A nanobody against RNA-binding protein 26

We start with a nanobody that rests against a largely helical face of RNA-binding protein 26, isoform 6, using its CDR2 and CDR3 loops and part of its framework. Every structure and outcome here is a computed prediction, untested by experiment.

The target sequence: MVSKMIIENFEALKSWLSKTLEPICDADPSALAKYVLALVKKDKSEKELKALCIDQLDVFLQKETQIFVEKLFDAVNTKSYLPPPEQPSSGSLKVEFFPHQEKDIKKEEVTICVNTLQVI

The starting nanobody: QVQLQESGGGLVQAGGSLRLSCAASGSTGEPISAGWYRQAPGKEREQVAGIAEDGMALYADSVKGRFTISRDNDTVYLQMNSLKPEDTAVYYCAARFEDGYDPPGSFKYWGQGTQVTVSS

Backbone model:
């Protein structure tokens, strides 16, 4: 009946929030990220937290509010706010790819790194 | 119908102070959240400060430490200290009201604007 969000790494989420908020908020994105983190930590269902975030962030994000909140809850639910695992230098773990699978080419693009700040 | 009226703008020397007020009148009378915005000639309107329903206030980096948003009943204030020529703009207040006059994610009520001019 009541579903709760699970946040595995609050520091990773805070970093994701700061980066995601920067282009859509003229206010201090770091302070706003801390505020959002405090909101989602409340003991409420996911539905209630989403409504709370929309209501409380509207003053700061305006027309971007609903889009941002949807991104936030999607990132938490898919864990896309987490940084990718650190890759060995040569891709020794290729990645490594299961040799019989070859091509673990799926990592060819932005396997590195981004600092998770590039979540779309 | 709700109407917002800014006052307190004017001409001031650099380093000086002004206090802007935003009074709401109409059927409800009390905003649940509010913000101050400014638009300089040839620039896009930007948020300089906002205050959420629970009293959380945020500021643009350009005004942090110099401007303070506050509210008292149905009036929202912006105290502006240590003013600089680049603060010259038309300042607008905007607010959201609980009674369903505003749709979520948008301010529908904006003031007419008050000119602030900071001479060097």

Numbering is sequential along each chain, with no antibody scheme. In CDR2, the binder's Ala52, Met56 and Leu58 cover a hydrophobic patch formed by the target's Ala27, Ala31, Leu32, Tyr35 and Phe60. In CDR3, Arg96 forms salt bridges with the target's Asp55 and Asp58. From the framework, Tyr37 hydrogen-bonds to the target's Gln62, Gln47 bonds to the backbone of its Val59, and Lys64 pairs with its Asp28. Each trial changes the binder and is compared with the parent sequence, the best design so far.

We begin with Leu58Phe, which on its own appears to be binding-neutral in the model. This CDR2 leucine lies against the target's Ala27, Ala31, Leu32 and Phe60. The ring keeps those partners and reaches Tyr35, but the binder's Asp54 loses its hydrogen bond to that tyrosine. Gains and losses may cancel, and leucine stays.

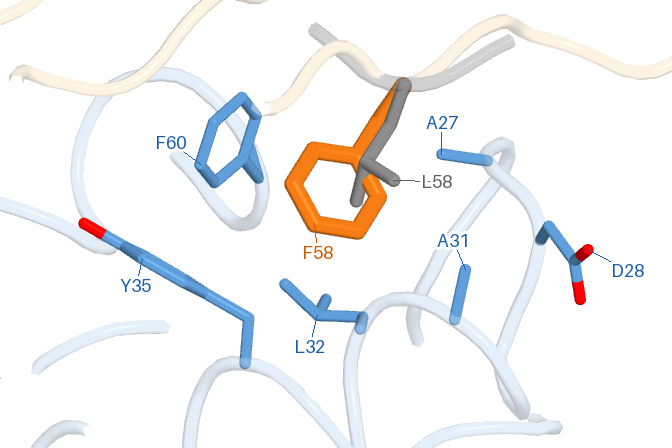
Leu58Phe beside Ala27, Ala31, Leu32, Tyr35 and Phe60, with the old side chain gray, the new one orange and target residues blue. Dashes in these pictures mark polar contacts in a single prediction; the text follows the consensus of the predictions, so the two can differ.

In the Met56Phe variant, the predicted interaction with the target is greatly strengthened. Methionine touches the target's Tyr35 and Phe60, and phenylalanine adds Leu32. A flat, rigid ring probably suits these aromatic neighbors better than a flexible chain. Phe56 enters the parent sequence.

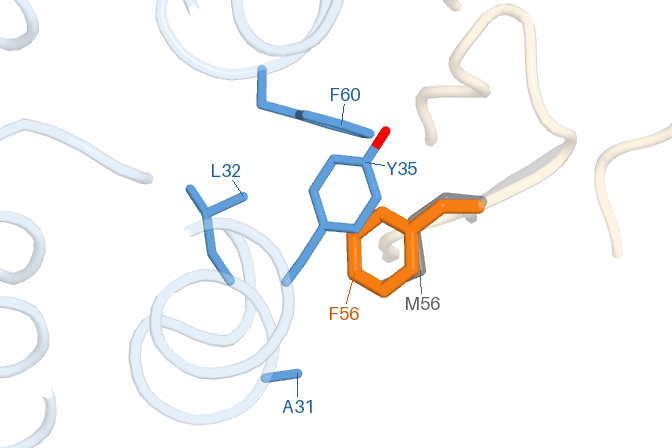
Met56Phe with the target's Ala31, Leu32, Tyr35 and Phe60.

With Gly50Val applied, binding is presumably much reduced. This CDR2 glycine only grazes the target's Val59 and Phe60, and the variant has no reliable pose. Perhaps a branched side chain has no room there. We keep glycine.

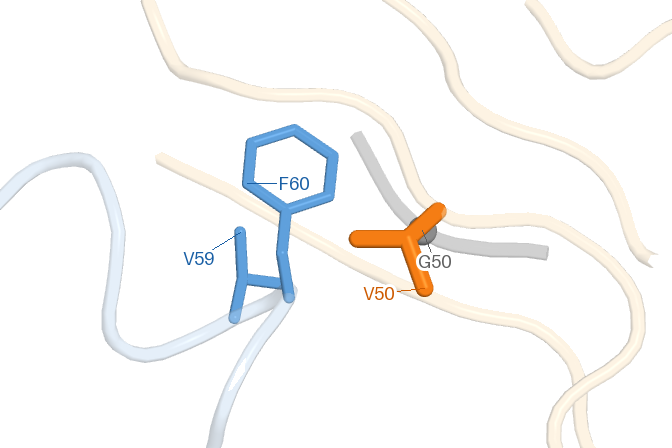
Gly50Val near the target's Val59 and Phe60.

Taken together, Asp54Trp/Leu58Ser appears to disfavor binding strongly in the prediction, and no convincing complex emerges. Tryptophan replaces an aspartate that hydrogen-bonds to the target's Tyr35, while small, polar serine replaces the leucine covering Ala27, Leu32 and Phe60. Either could be responsible, and neither is kept.

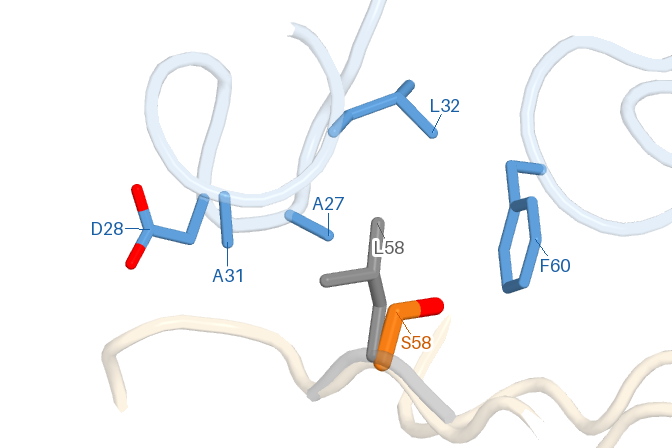
Leu58Ser, laid onto the earlier pose, with the target's Ala27, Ala31, Leu32 and Phe60.

In the Phe56Leu variant, the modelled interaction is severely weakened. The ring sits against the target's Leu32, Tyr35 and Phe60, whereas leucine yields no dependable pose. Since methionine also falls short, hydrophobicity alone seems insufficient, and aromatic size and shape probably matter. Phe56 stays.

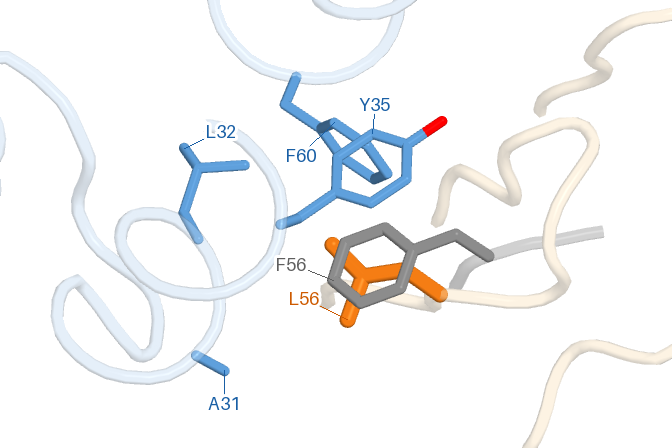
Phe56Leu with the target's Ala31, Leu32, Tyr35 and Phe60.

With Arg96His/Gly105Trp applied in CDR3, predicted binding falls sharply. Histidine hydrogen-bonds to the target's Asp58, but arginine's salt bridges to Asp55 and Asp58 disappear. Trp105 loses glycine's backbone bond to Asp58 and finds no steady partner, and the nanobody shifts. Lost charge and added bulk are both plausible causes, and we drop the pair.

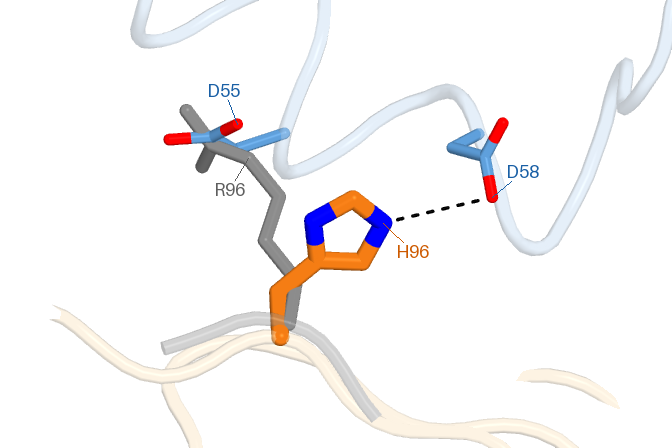
Arg96His beside the target's Asp55 and Asp58, with the old binder laid onto the new pose.

As a pair, Glu53Pro/Ser106Gly appears to favor binding in the model. In CDR2, glutamate only brushes the target's Gln56, while proline packs against it, as the binder's Asp54 now does too. Proline may steady the loop, and it removes a negative charge near an acidic surface. In CDR3, Gly106 makes only light contact, like the serine before it. This trial cannot divide the credit, and both changes go forward.

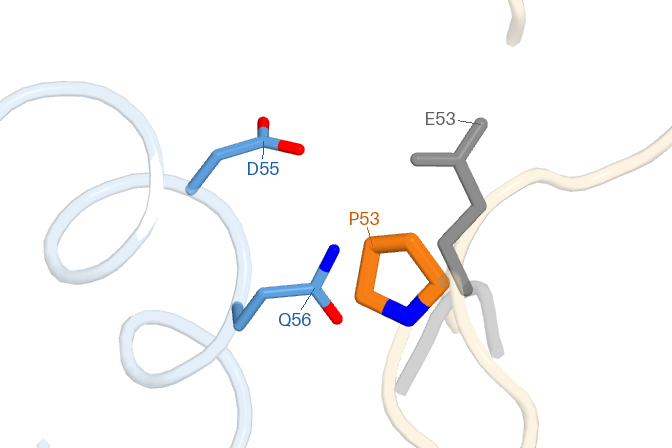
Glu53Pro with the target's Asp55 and Gln56.

In the Arg96Asn/Gly106Tyr variant, the computed interaction is far weaker, with no trustworthy pose. Neutral asparagine cannot reproduce arginine's salt bridge to the target's Asp55, and tyrosine brings a large ring where glycine skims Asp58 and Gln62. Either might explain the loss, and the parent sequence stands.

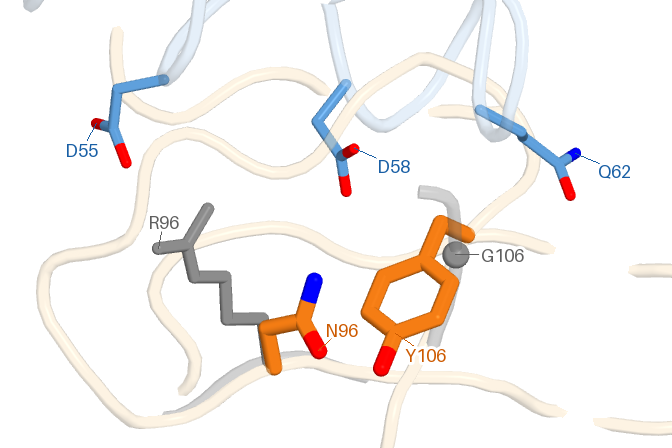
Arg96Asn/Gly106Tyr, laid onto the earlier pose, with the target's Asp55, Asp58 and Gln62.

With Lys108Arg applied, binding is presumably enhanced. This CDR3 lysine has no steady partner, but arginine forms a salt bridge with the target's Asp58. The charge is the same, so the reach and broad hydrogen-bonding tip of arginine probably make the difference. Arg96 also gains a bond to the backbone of the target's Asp55, although the binder's Pro104, Gly105 and Phe107 lose contacts. We adopt Arg108.

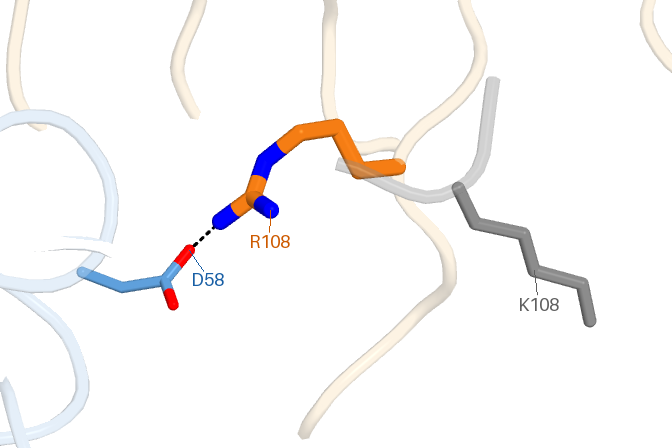
Lys108Arg with the target's Asp58.

Taken together, Ala34Gly/Phe107Asp is predicted to disfavor binding heavily. Position 34, in CDR1, hardly touches the target's Val59 with either residue, and position 107, in CDR3, has no stable target contact before or after. The contacts offer no explanation, and both changes are set aside.

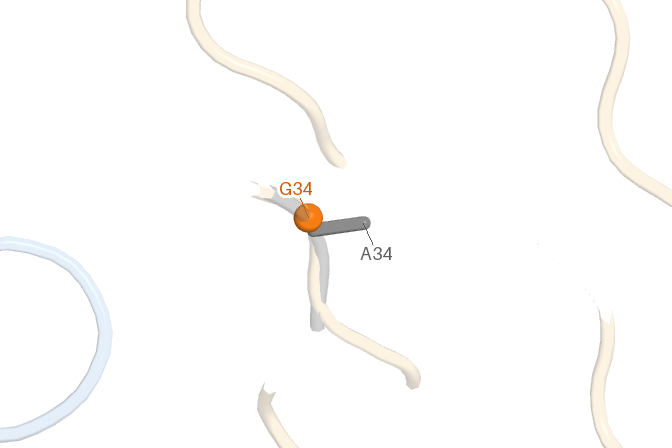
Ala34Gly, with no target residue close enough to be drawn.

In the variant with Ala34Gly alone, the predicted interaction is weakened, though less severely. The faint contact with the target's Val59 persists, so glycine may act by loosening the binder itself. The comparison suggests that Asp107 adds to the previous loss, perhaps through its negative charge. Alanine stays.

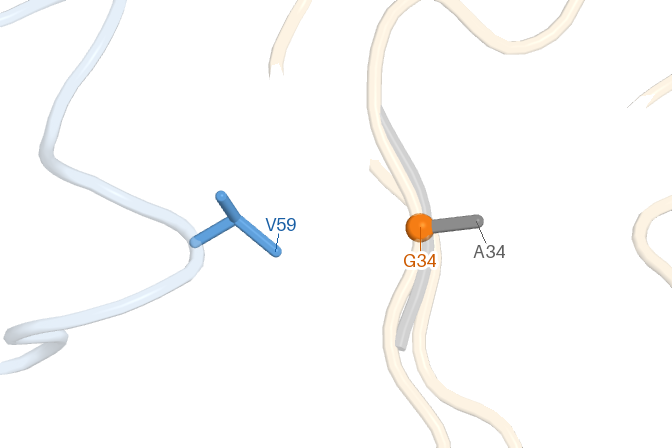
Ala34Gly near the target's Val59.

With Pro53Glu applied, restoring the original residue, binding is presumably much reduced. Glutamate hydrogen-bonds to the target's Gln56 but sits close to the like-charged Asp55. The pose shifts, and the binder's Asp54 loses its hold on Gln56. This isolates position 53 and supports keeping proline, probably for both its shape and its neutrality.

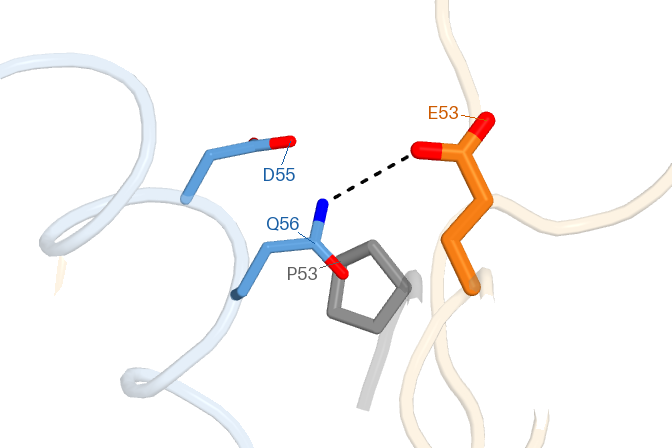
Pro53Glu beside the target's Asp55 and Gln56, with the old binder laid onto the new pose.

Taken on its own, Arg96Tyr appears to disfavor binding strongly in the model. Tyrosine lies against the target's Asp55 and Asp58 and hydrogen-bonds to Asp55, but the salt bridges are gone, and the binder's Glu98 now sits near that same aspartate. Neutral contact seems a poor substitute for positive charge, which fits the histidine and asparagine variants too. Arg96 remains.

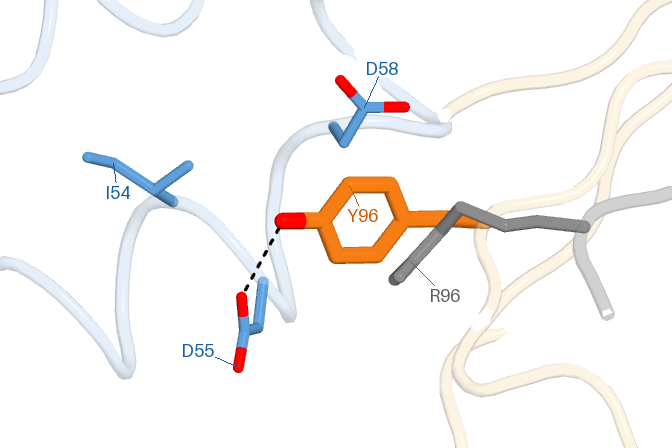
Arg96Tyr with the target's Ile54, Asp55 and Asp58.

In the Asp102Ser variant, the modelled interaction is preserved. Neither residue at this CDR3 position makes lasting contact with the target, so removing the charge probably matters little here. We keep aspartate.

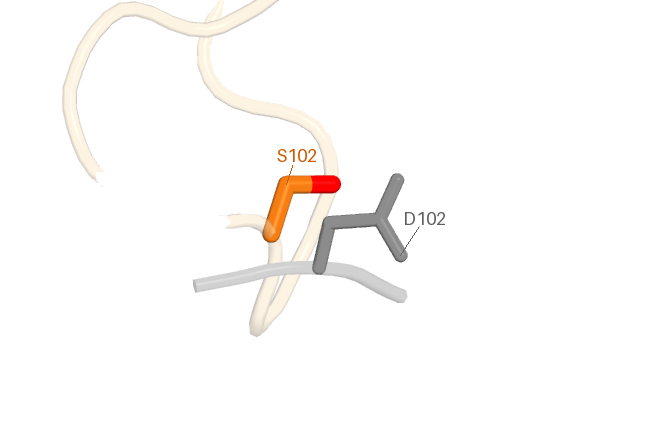
Asp102Ser, with the old binder laid onto the new pose and no target residue close enough to be drawn.

With Glu30Ile applied, binding is presumably maintained. This CDR1 position engages the target with neither side chain, so the new hydrophobic group seems to have nothing to cover. The change is not carried forward.

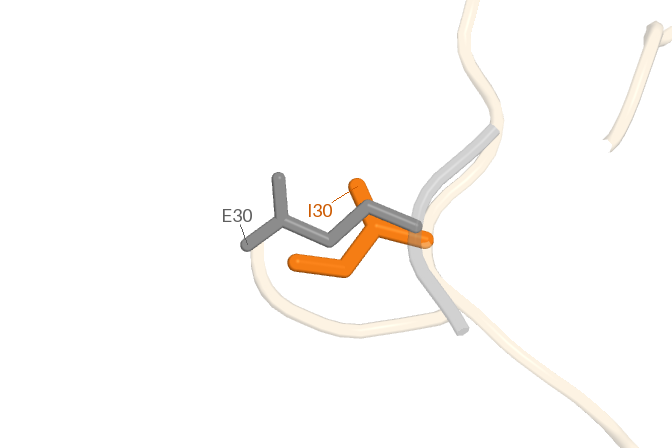
Glu30Ile, with no target residue close enough to be drawn.

By itself, Tyr59Pro is predicted to be binding-neutral. Both CDR2 residues just skim the target's Ala27 and Asp28. The binder's Ala60 and Asp61 gain contacts around the target's Asp26 and Asp28, while Arg96 and Arg108 lose their salt bridges to Asp58. This looks like an even trade, and tyrosine stays.

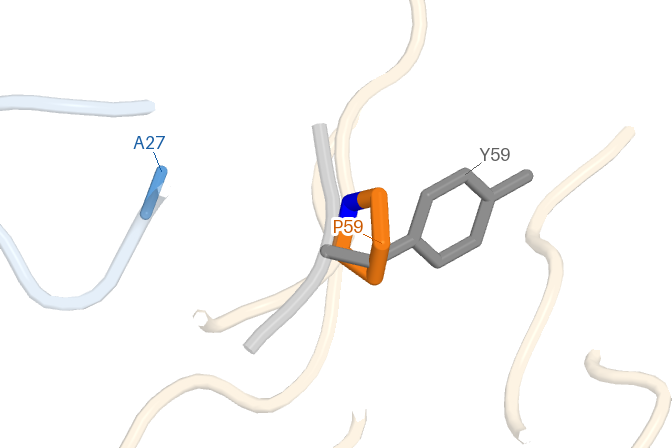
Tyr59Pro near the target's Ala27.

In the Ser33Ile variant, the predicted interaction is drastically weakened. This small CDR1 serine nestles against the target's Val59, and with isoleucine the model cannot place the binder reliably. Valine might look like an inviting hydrophobic partner, but the space is probably too tight. We keep serine.

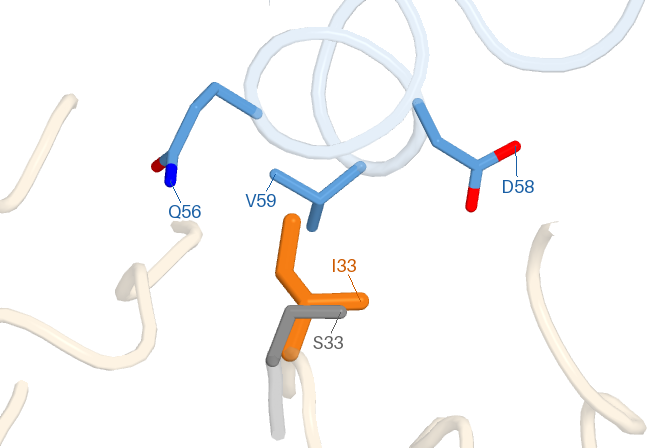
Ser33Ile, laid onto the earlier pose, with the target's Gln56, Asp58 and Val59.

With Asp54Ser/Ala57Thr applied in CDR2, binding is presumably maintained. Serine preserves aspartate's hydrogen bonds to the target's Tyr35 and Gln56, with less packing, while position 57 has no steady partner either way. Position 54 therefore seems able to work without its charge. The parent sequence is unchanged.

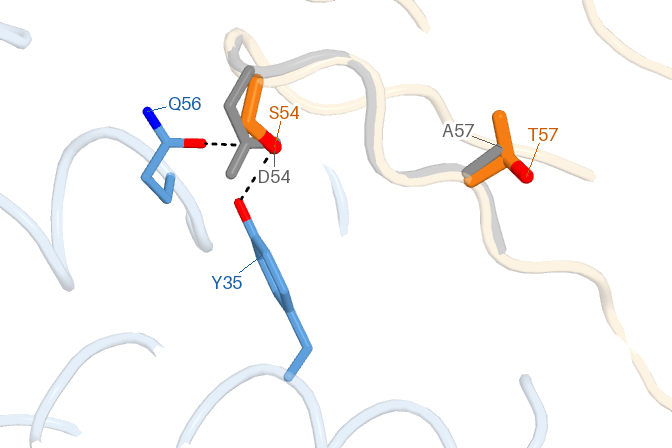
Asp54Ser/Ala57Thr with the target's Tyr35 and Gln56.

The best design overall carries Glu53Pro/Met56Phe/Ser106Gly/Lys108Arg. It is predicted to bind far better than the starting nanobody, with a confidently modelled interface.

Its sequence: QVQLQESGGGLVQAGGSLRLSCAASGSTGEPISAGWYRQAPGKEREQVAGIAPDGFALYADSVKGRFTISRDNDTVYLQMNSLKPEDTAVYYCAARFEDGYDPPGGFRYWGQGTQVTVSS

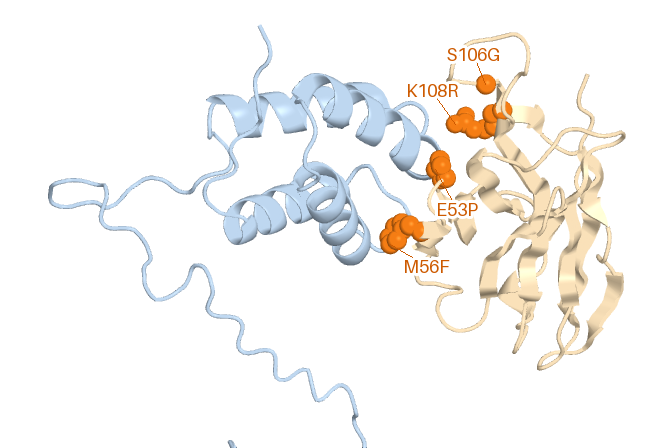
The final complex, with the target pale blue, the binder pale orange and side chains that differ from the start as orange spheres.

So what does this target want? Over its hydrophobic patch, the predictions favor an aromatic ring at binder position 56, against Tyr35 and Phe60, with a sizeable hydrophobic neighbor at 58, where leucine and phenylalanine perform alike. Facing the target's acidic Asp55 and Asp58, they favor arginine at 96 and 108. Beside its Gln56, they favor proline at 53, and either aspartate or serine can supply the hydrogen bonds at 54. The framework contacts from Tyr37, Gln47 and Lys64 are present in the final design, but those positions are never varied, and Gly106 is never tested alone.

The predictions argue against branched bulk at 33 and 50, near the target's Val59, and against glycine at 34, an aliphatic side chain at 56, glutamate at 53 and probably aspartate at 107. Positions 30, 57, 59 and 102 tolerate the changes tried. What the model favors is an aromatic fit on the hydrophobic patch, positive charge toward Asp55 and Asp58, and small residues where the two surfaces come close.